Researcher: The target is a CBM6 domain-containing protein from Eubacteriales. Its site is a largely hydrophobic surface of strands, loops and a helix.

Target sequence: MFYSGGTPELFACNKINRKEKDRRILNTKINSIGKTARFYAAGKFYVPGSSGNYSGLAIGETAWNNIVGVQFVGATDYKHYYTFPEGTYLVNINLFANLEASTSNVLGVALKIEVDDKAIANPWFRMIDSYQSIFYPVIISGSKLKVTMYSGKTIEIVNNANLSYIDFMRLN

Starting two-helix minibinder: NSDSDDDEIDKQIKKIIEILSELIKKLAKKIENPKYSKETKEQMIRIIRVLRGIQRELLKELES

Here is the predicted structure of the unmutated complex.
């Protein structure tokens, strides 16, 4: 029965240990999937009008966080970002923006979405109202997210957990 | 007992499938809202496809 180095009994024991480890890994994954976190703009802030520069979004107040390890990293000079455990997430970006009312002047605004310092999306939106919602969902895979915004005119991002937020749902 | 752990995993898988179904339903309703751009609606459609793919993989896990 006892045989060192590759015996049938030792091999069977190692196979059982791998099966138990695989089950624990699956259970950990399953317990994480579908958990959410939301960060919101606790104070109003401005996206400065520019000719090509993107500004960070100060959306860092926790509304709720059920994803261990997801956090906002606030920085000066509009360099805000989020870090999280390596994984795949659905990220919802919702911004409620205020600009000077001008029904005759359509303003173009854009988001830049960087995951692990690589740009993965750069959507553009038209603002035609003085108060307008911008909504963009995106699936990301990585451990760091940076969301920046370009606007041709200075706009105000309204503070509210249901109006100006970035939230995460873990998908794996 | 590994059977007890498997039952708990199956319960969590079913719960996740339900959560994804509600999210898909919410996204499908947003697609009908004219305030969203064509580009945003196309993104929502792509996301629904990904979420349904995850549900299919989870259903496969329930059957194994």
């Amino acid at each position: 029965m006892f045989y060192s180095g590759g015996t049938p009994e030792l091999f069977a024991c190692n196979k059982i240990n791998r099966k138990e480890k695989d089950r624990r890994i699956l259970n950990t994954k399953i317990n994480s999937i579908g958990k959410t976190a939301r960060f919101y703009a606790a104070g109003k802030f401005y996206v400065p009008g520019s000719s090509g520069n993107y500004s960070g979004l100060a959306i860092g107040e926790t509304a709720w966080n059920n994803i261990v390890g997801v956090q906002f990293v606030g920085a000066t000079d509009y360099k805000h970002y989020y870090t999280f455990p390596e994984g795949t997430y659905l990220v919802n970006i919702n911004l409620f923006a205020n600009l000077e009312a001008s029904t005759s002047n359509v303003l173009g605004v854009a988001l830049k979405i960087e995951v692990d310092d690589k740009a993965i999306a750069n959507p553009w939106f038209r603002m035609i109202d003085s108060y307008q919602s911008i909504f963009y969902p995106v699936i990301i895979s990585g451990s760091k997210l940076k969301v920046t915004m370009y606007s041709g005119k200075t706009i105000e991002i309204v503070n509210n957990a249901n109006l100006s937020y970035i939230d995460f749902m873990r998908l794996n | 007992n590994s059977d007890s752990d498997d039952d708990e995993i199956d319960k969590q898988i079913k719960k996740i499938i339900e959560i994804l179904s509600e999210l898909i339903k919410k996204l499908a309703k947003k697609i009908e809202n004219p305030k969203y751009s064509k580009e945003t609606k196309e993104q929502m459609i792509r996301i629904i496809r990904v979420l349904r793919g995850i549900q299919r993989e989870l259903l496969k896990e329930l059957e194994s």

Modeller: Every structure and effect described here comes from computation, not measurement. Each mutant is built on, and compared with, the best binder so far, the parent sequence.

Researcher: Do valine in place of Leu23 and tryptophan in place of Leu51 bring stronger binding?

Modeller: No, predicted binding weakens sharply. Leu23 rests against target Leu90 and Met169, and Leu51 against target Leu171. The mutant cannot be placed reliably, so its contacts are unknown.

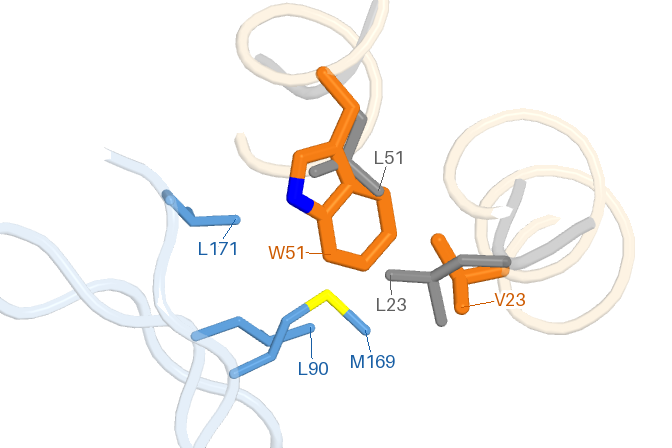
Binder swaps Leu23 to valine and Leu51 to tryptophan, old side chains gray and new orange, with target Leu90, Met169 and Leu171 blue. In every panel, a dashed line is a polar contact in that particular model; the text goes by what most predictions agree on, which may be fewer bonds.

Researcher: With phenylalanine in place of Ile54 and histidine in place of Glu61, does the binder hold on more tightly?

Modeller: Seemingly not; its modelled grip loosens greatly. Ile54 meets target Leu171, while Glu61 grazes target Leu26. No dependable pose emerges to show which swap hurts.

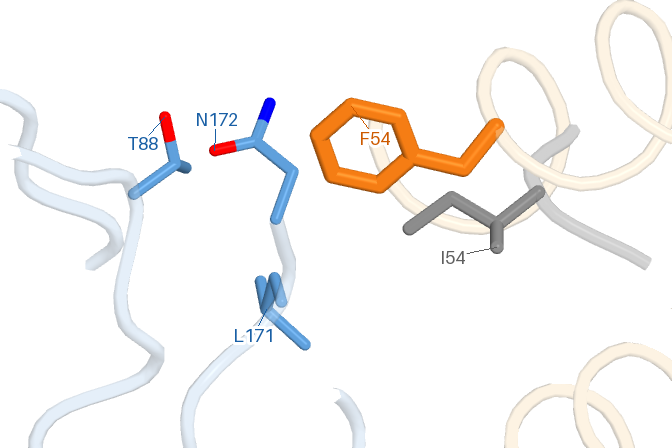
Binder Ile54 to phenylalanine, with target Thr88, Leu171 and Asn172.

Researcher: Would tryptophan in place of Gln12 and valine in place of Lys30 make binding weaker or stronger?

Modeller: Weaker, the prediction says. The original residues lie against target Ile30 and Phe135 respectively; where their replacements sit is uncertain.

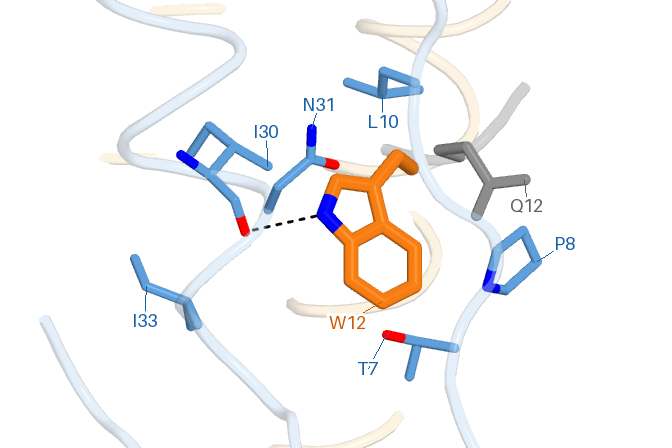
Binder Gln12 to tryptophan, with target Ile30, Asn31 and Ile33.

Researcher: Do arginine in place of Ile13 and leucine in place of Gln43 strengthen binding?

Modeller: No, computed binding falls steeply, leaving no trustworthy pose. Ile13 touches target Ile30, which may suit a charge poorly. Gln43 contacts target Tyr136 and hydrogen-bonds to the neighbouring Pro137 backbone, which leucine's side chain cannot do.

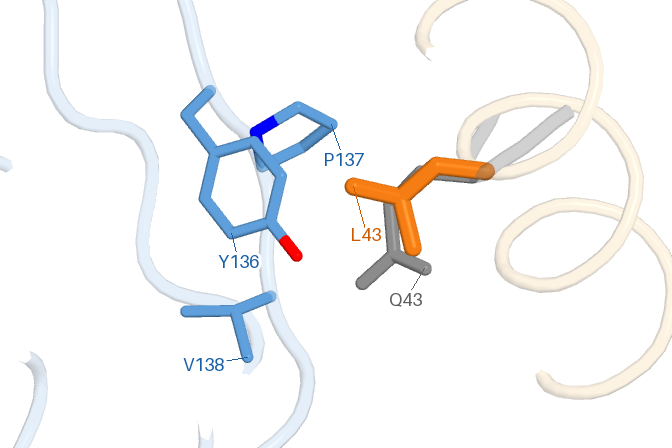
Binder Gln43 to leucine, overlaid on the parent's pose, with target Tyr136 and Pro137.

Researcher: Is the hold tighter with glutamine in place of Ser2 and valine in place of Ile9?

Modeller: Apparently not; the predicted hold loosens. Ser2 only brushes target Arg23, and Ile9 skims the target helix. These light contacts don't explain why the mutant's placement becomes uncertain.

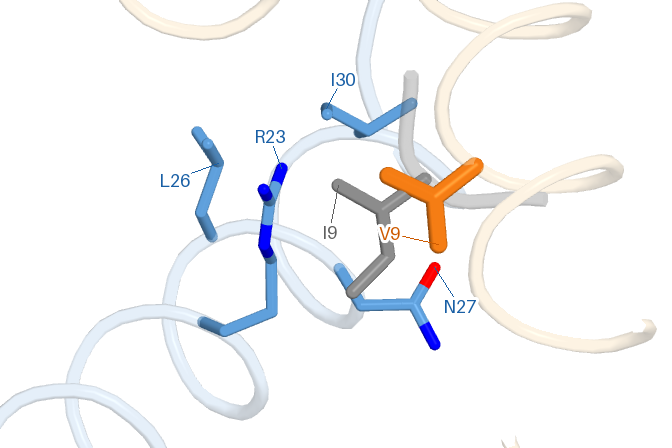
Binder Ile9 to valine, with target Arg23, Leu26, Asn27 and Ile30.

Researcher: Would valine in place of Ile9 with phenylalanine in place of Ile47 bind more weakly or more strongly?

Modeller: Much more weakly, as modelled, with no settled pose. Ile47 nestles among target Leu90, Pro137 and Ile139, where a ring may be too bulky.

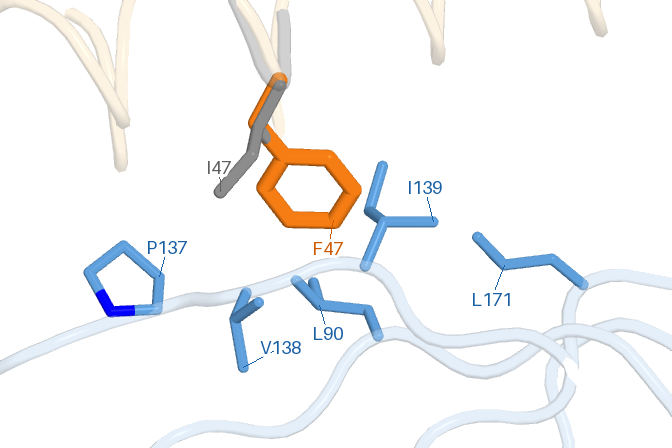
Binder Ile47 to phenylalanine, overlaid on the parent's pose, with target Leu90, Pro137 and Ile139.

Researcher: Do tryptophan in place of Ser2 and glutamate in place of Thr40 improve binding?

Modeller: No, expected binding drops heavily, and the pose is unresolved. Ser2 grazes target Arg23, and Thr40 target Phe125, Phe135 and Pro137. A carboxylate may be costly beside those nonpolar rings.

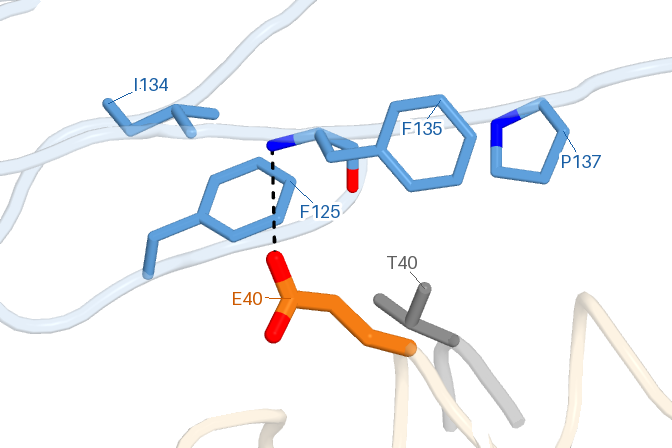
Binder Thr40 to glutamate, with target Phe125, Phe135 and Pro137.

Researcher: Does leucine in place of both Gln43 and Ile54 tighten the grip?

Modeller: Seemingly not; the computed grip slackens. Losing the hydrogen bond to target Pro137 or reshaping the contact with target Leu171 could matter, but there is no reliable pose to check.

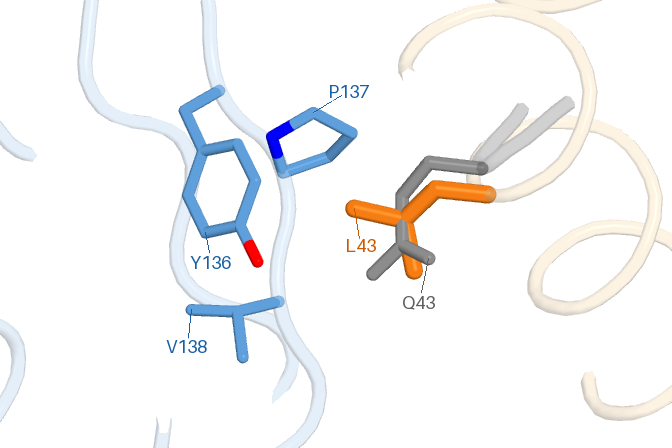
Binder Gln43 to leucine, with target Tyr136, Pro137 and Val138.

Researcher: Would glutamate in place of Asp5 and alanine in place of Thr40 weaken or strengthen binding?

Modeller: Strengthen it greatly, by prediction, so this becomes the parent sequence. Position 5 has no lasting contact either way, and Ala40 lightly touches target Phe135, Tyr136 and Pro137. Binder Ser37 and Glu39 now reach target Phe125 and Pro123 respectively, although binder Lys30 and Leu51 lose their packing and Gln43 its backbone hydrogen bond. A smaller residue 40 may let this end settle closer, but neither swap is tested alone.

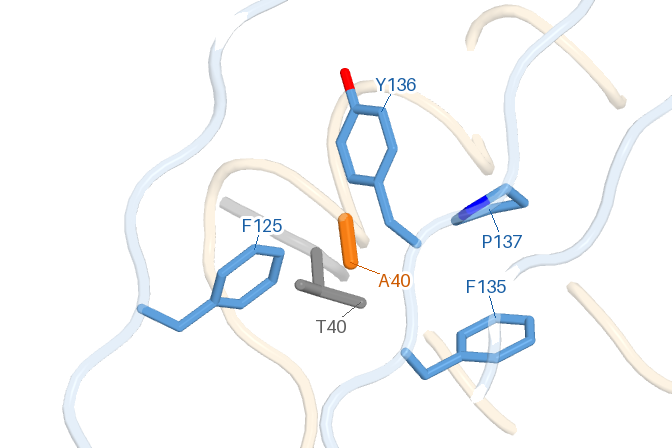
Binder Thr40 to alanine, with target Phe125, Phe135, Tyr136 and Pro137.

Researcher: Do arginine in place of Tyr36 and lysine in place of Ile47 bring stronger binding?

Modeller: No, predicted binding is far weaker, without a credible pose. Tyr36, in the binder's loop, leans on target Phe135, and Ile47 covers the patch around target Leu90. Both nonpolar spots probably resist charge.

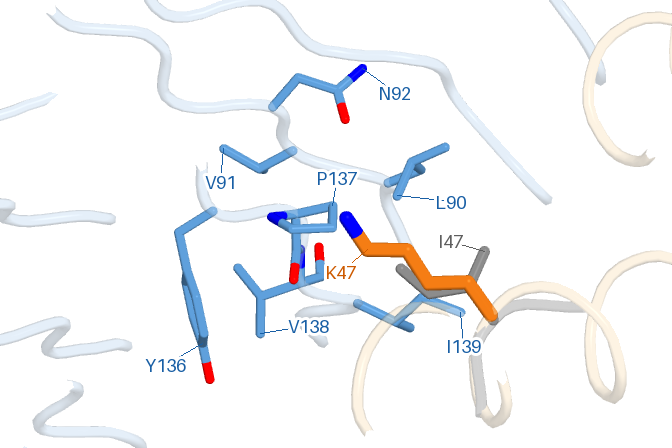
Binder Ile47 to lysine, overlaid on the parent's pose, with target Leu90, Pro137 and Ile139.

Researcher: With arginine in place of Glu5 and asparagine in place of Gln12, is the hold firmer?

Modeller: It seems not; the modelled hold loosens, despite a new salt bridge from binder Glu61 to target Arg23. Position 5 stays unengaged. Gln12 packs against target Ile30, whereas the shorter asparagine only skims that region, perhaps lacking reach.

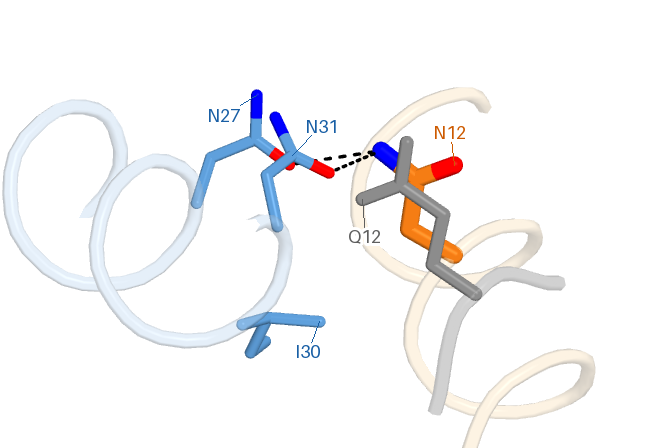
Binder Gln12 to asparagine, with target Asn27, Ile30 and Asn31.

Researcher: Would glutamine in place of Ile19 and aspartate in place of Glu39 make binding weaker or stronger?

Modeller: Stronger, as computed, and both are carried forward. Neither residue at 19 makes steady contact, and Asp39 merely brushes target Pro123, where Glu39 packs. The gain may come from a shifted pose, in which binder Glu5 meets target Arg23 and binder Asp10 forms a salt bridge with target Lys15.

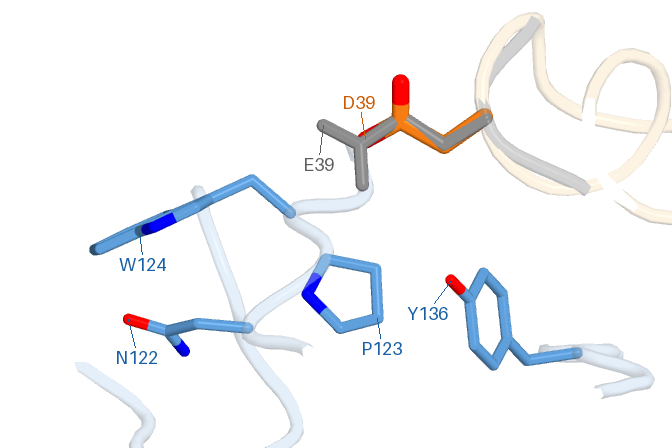
Binder Glu39 to aspartate, with target Pro123, Trp124 and Tyr136.

Researcher: Do threonine in place of Asp10 and leucine in place of Gln12 strengthen binding?

Modeller: No; predicted binding roughly matches the parent sequence, which stays. Thr10 gives up salt bridges to target Lys15 and Arg18, while Leu12 keeps target Ile30 and adds Asn31. The effects may cancel, or both be small.

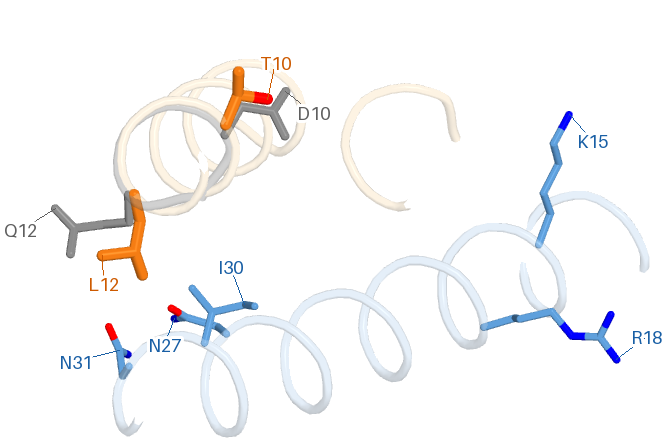
Binder Asp10 to threonine and Gln12 to leucine, with target Lys15, Arg18, Ile30 and Asn31.

Researcher: Does the mutant with threonine in place of Asp6 and alanine in place of Ile47 hold on more tightly?

Modeller: Seemingly not; its computed grip is far looser, and the pose moves. Thr6 loses aspartate's salt bridges to target Arg18 and Arg23. Ala47 scarcely reaches target Leu90 and Ile139, which isoleucine covers. Either loss could be responsible.

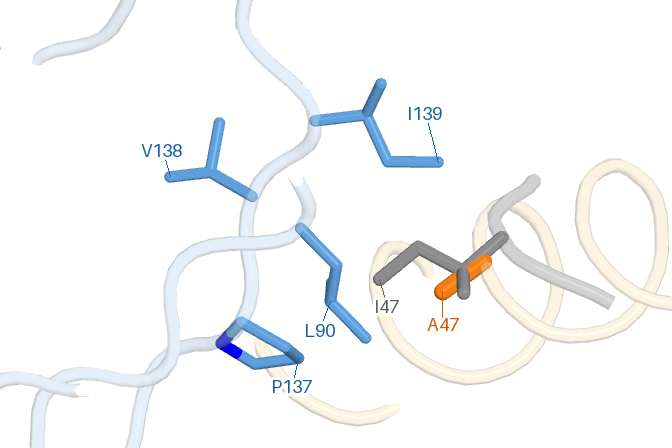
Binder Ile47 to alanine, with target Leu90, Pro137 and Ile139.

Researcher: Would alanine in place of both Ile16 and Met44 weaken or strengthen binding?

Modeller: Weaken it severely, the prediction suggests, with no clear pose. Ile16 sits on target Ile30 and Ile33, and Met44 on target Phe135. Methyl groups probably bury too little of those surfaces.

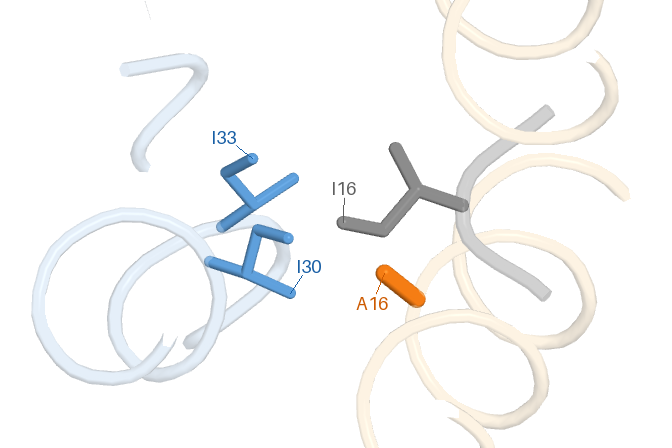
Binder Ile16 to alanine, with target Ile30 and Ile33.

Researcher: Do lysine in place of Ser2 and aspartate in place of Tyr36 improve binding?

Modeller: No, modelled binding weakens greatly. Position 2 loses its faint contacts, and Asp36 lacks tyrosine's packing against target Phe135, which may need an aromatic partner. The binder also shifts, parting its Glu5 from target Arg23.

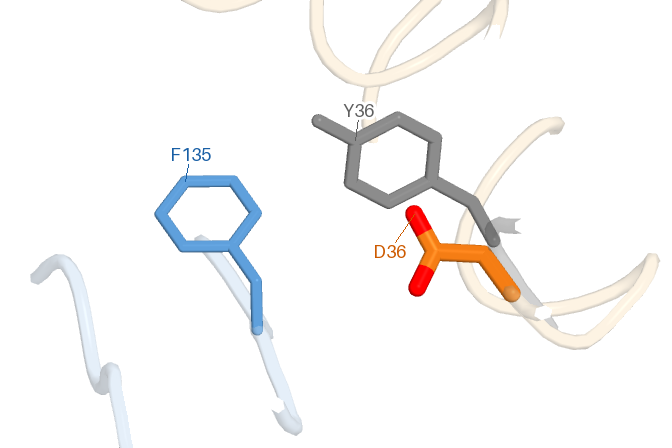
Binder Tyr36 to aspartate, with target Phe135.

Researcher: Is the grip tighter with valine in place of Leu23 and tyrosine in place of Leu27?

Modeller: Seemingly yes, by prediction, and both join the parent sequence. Val23 eases off target Met169, but Tyr27, where leucine has no steady contact, packs against target Leu90 and hydrogen-bonds to target Asn92. Binder Gln19 gains target Gly34 and Met169, and binder Lys30 regains target Phe135. Valine's tolerance here casts suspicion on its earlier partner, Trp51, though the backgrounds differ.

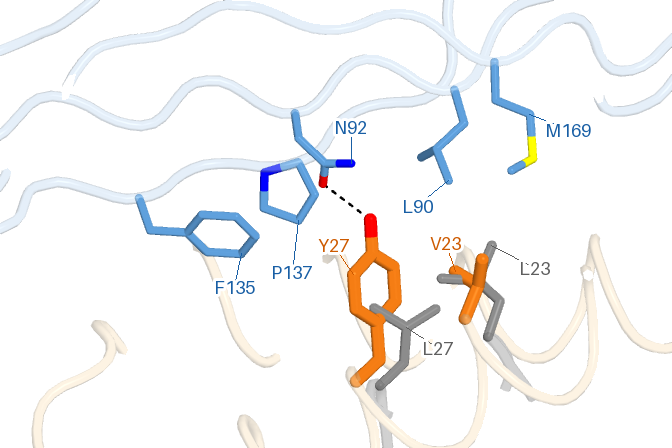
Binder Leu23 to valine and Leu27 to tyrosine, with target Leu90, Asn92 and Met169.

Researcher: Would glutamine in place of Ser2 and arginine in place of Gln43 make binding weaker or stronger?

Modeller: Weaker is the expectation. Gln2 engages target Arg23 more fully than serine, but Arg43 keeps target Tyr136 while losing Pro137. Binder Ser37, Ala40 and Ile47 also shed contacts, suggesting that arginine disturbs its surroundings.

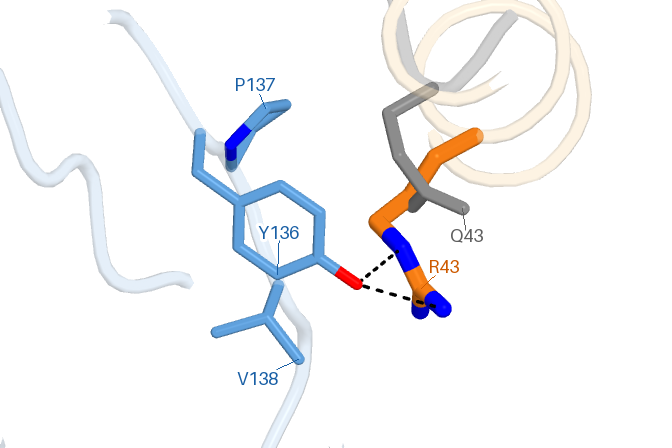
Binder Gln43 to arginine, with target Tyr136, Pro137 and Val138.

Researcher: Which design is best overall?

Modeller: The one carrying Glu5, Gln19, Val23, Tyr27, Asp39 and Ala40, predicted to bind far better than the start: NSDSEDDEIDKQIKKIIEQLSEVIKKYAKKIENPKYSKDAKEQMIRIIRVLRGIQRELLKELES

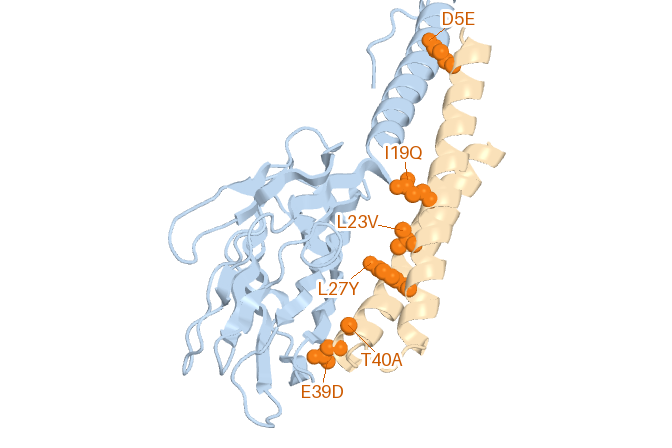
The final complex, target pale blue and binder pale orange, with side chains changed from the start as orange spheres.

Researcher: What does this target want from a binder?

Modeller: The predictions favor a broad hydrophobic face. Binder Ile9, Ile13 and Ile16, along with Gln12, gather around target Ile30. Binder Ile47, Val50, Leu51 and Ile54 cover target Leu90, Ile139 and Leu171, while binder Lys30, Tyr36 and Met44 flank target Phe135.

They also favor a small residue at binder position 40, glutamine at 43, and well-placed polar groups: Tyr27 bonding to target Asn92, Gln19 to the target's Gly34 backbone, and Asp6 pairing with target Arg23.

They disfavor charge at binder positions 13, 36, 40, 43 and 47, aromatic bulk at 47, 51 and 54, and alanine at 16, 44 and 47. Because the swaps come in pairs, each single-position preference remains an inference.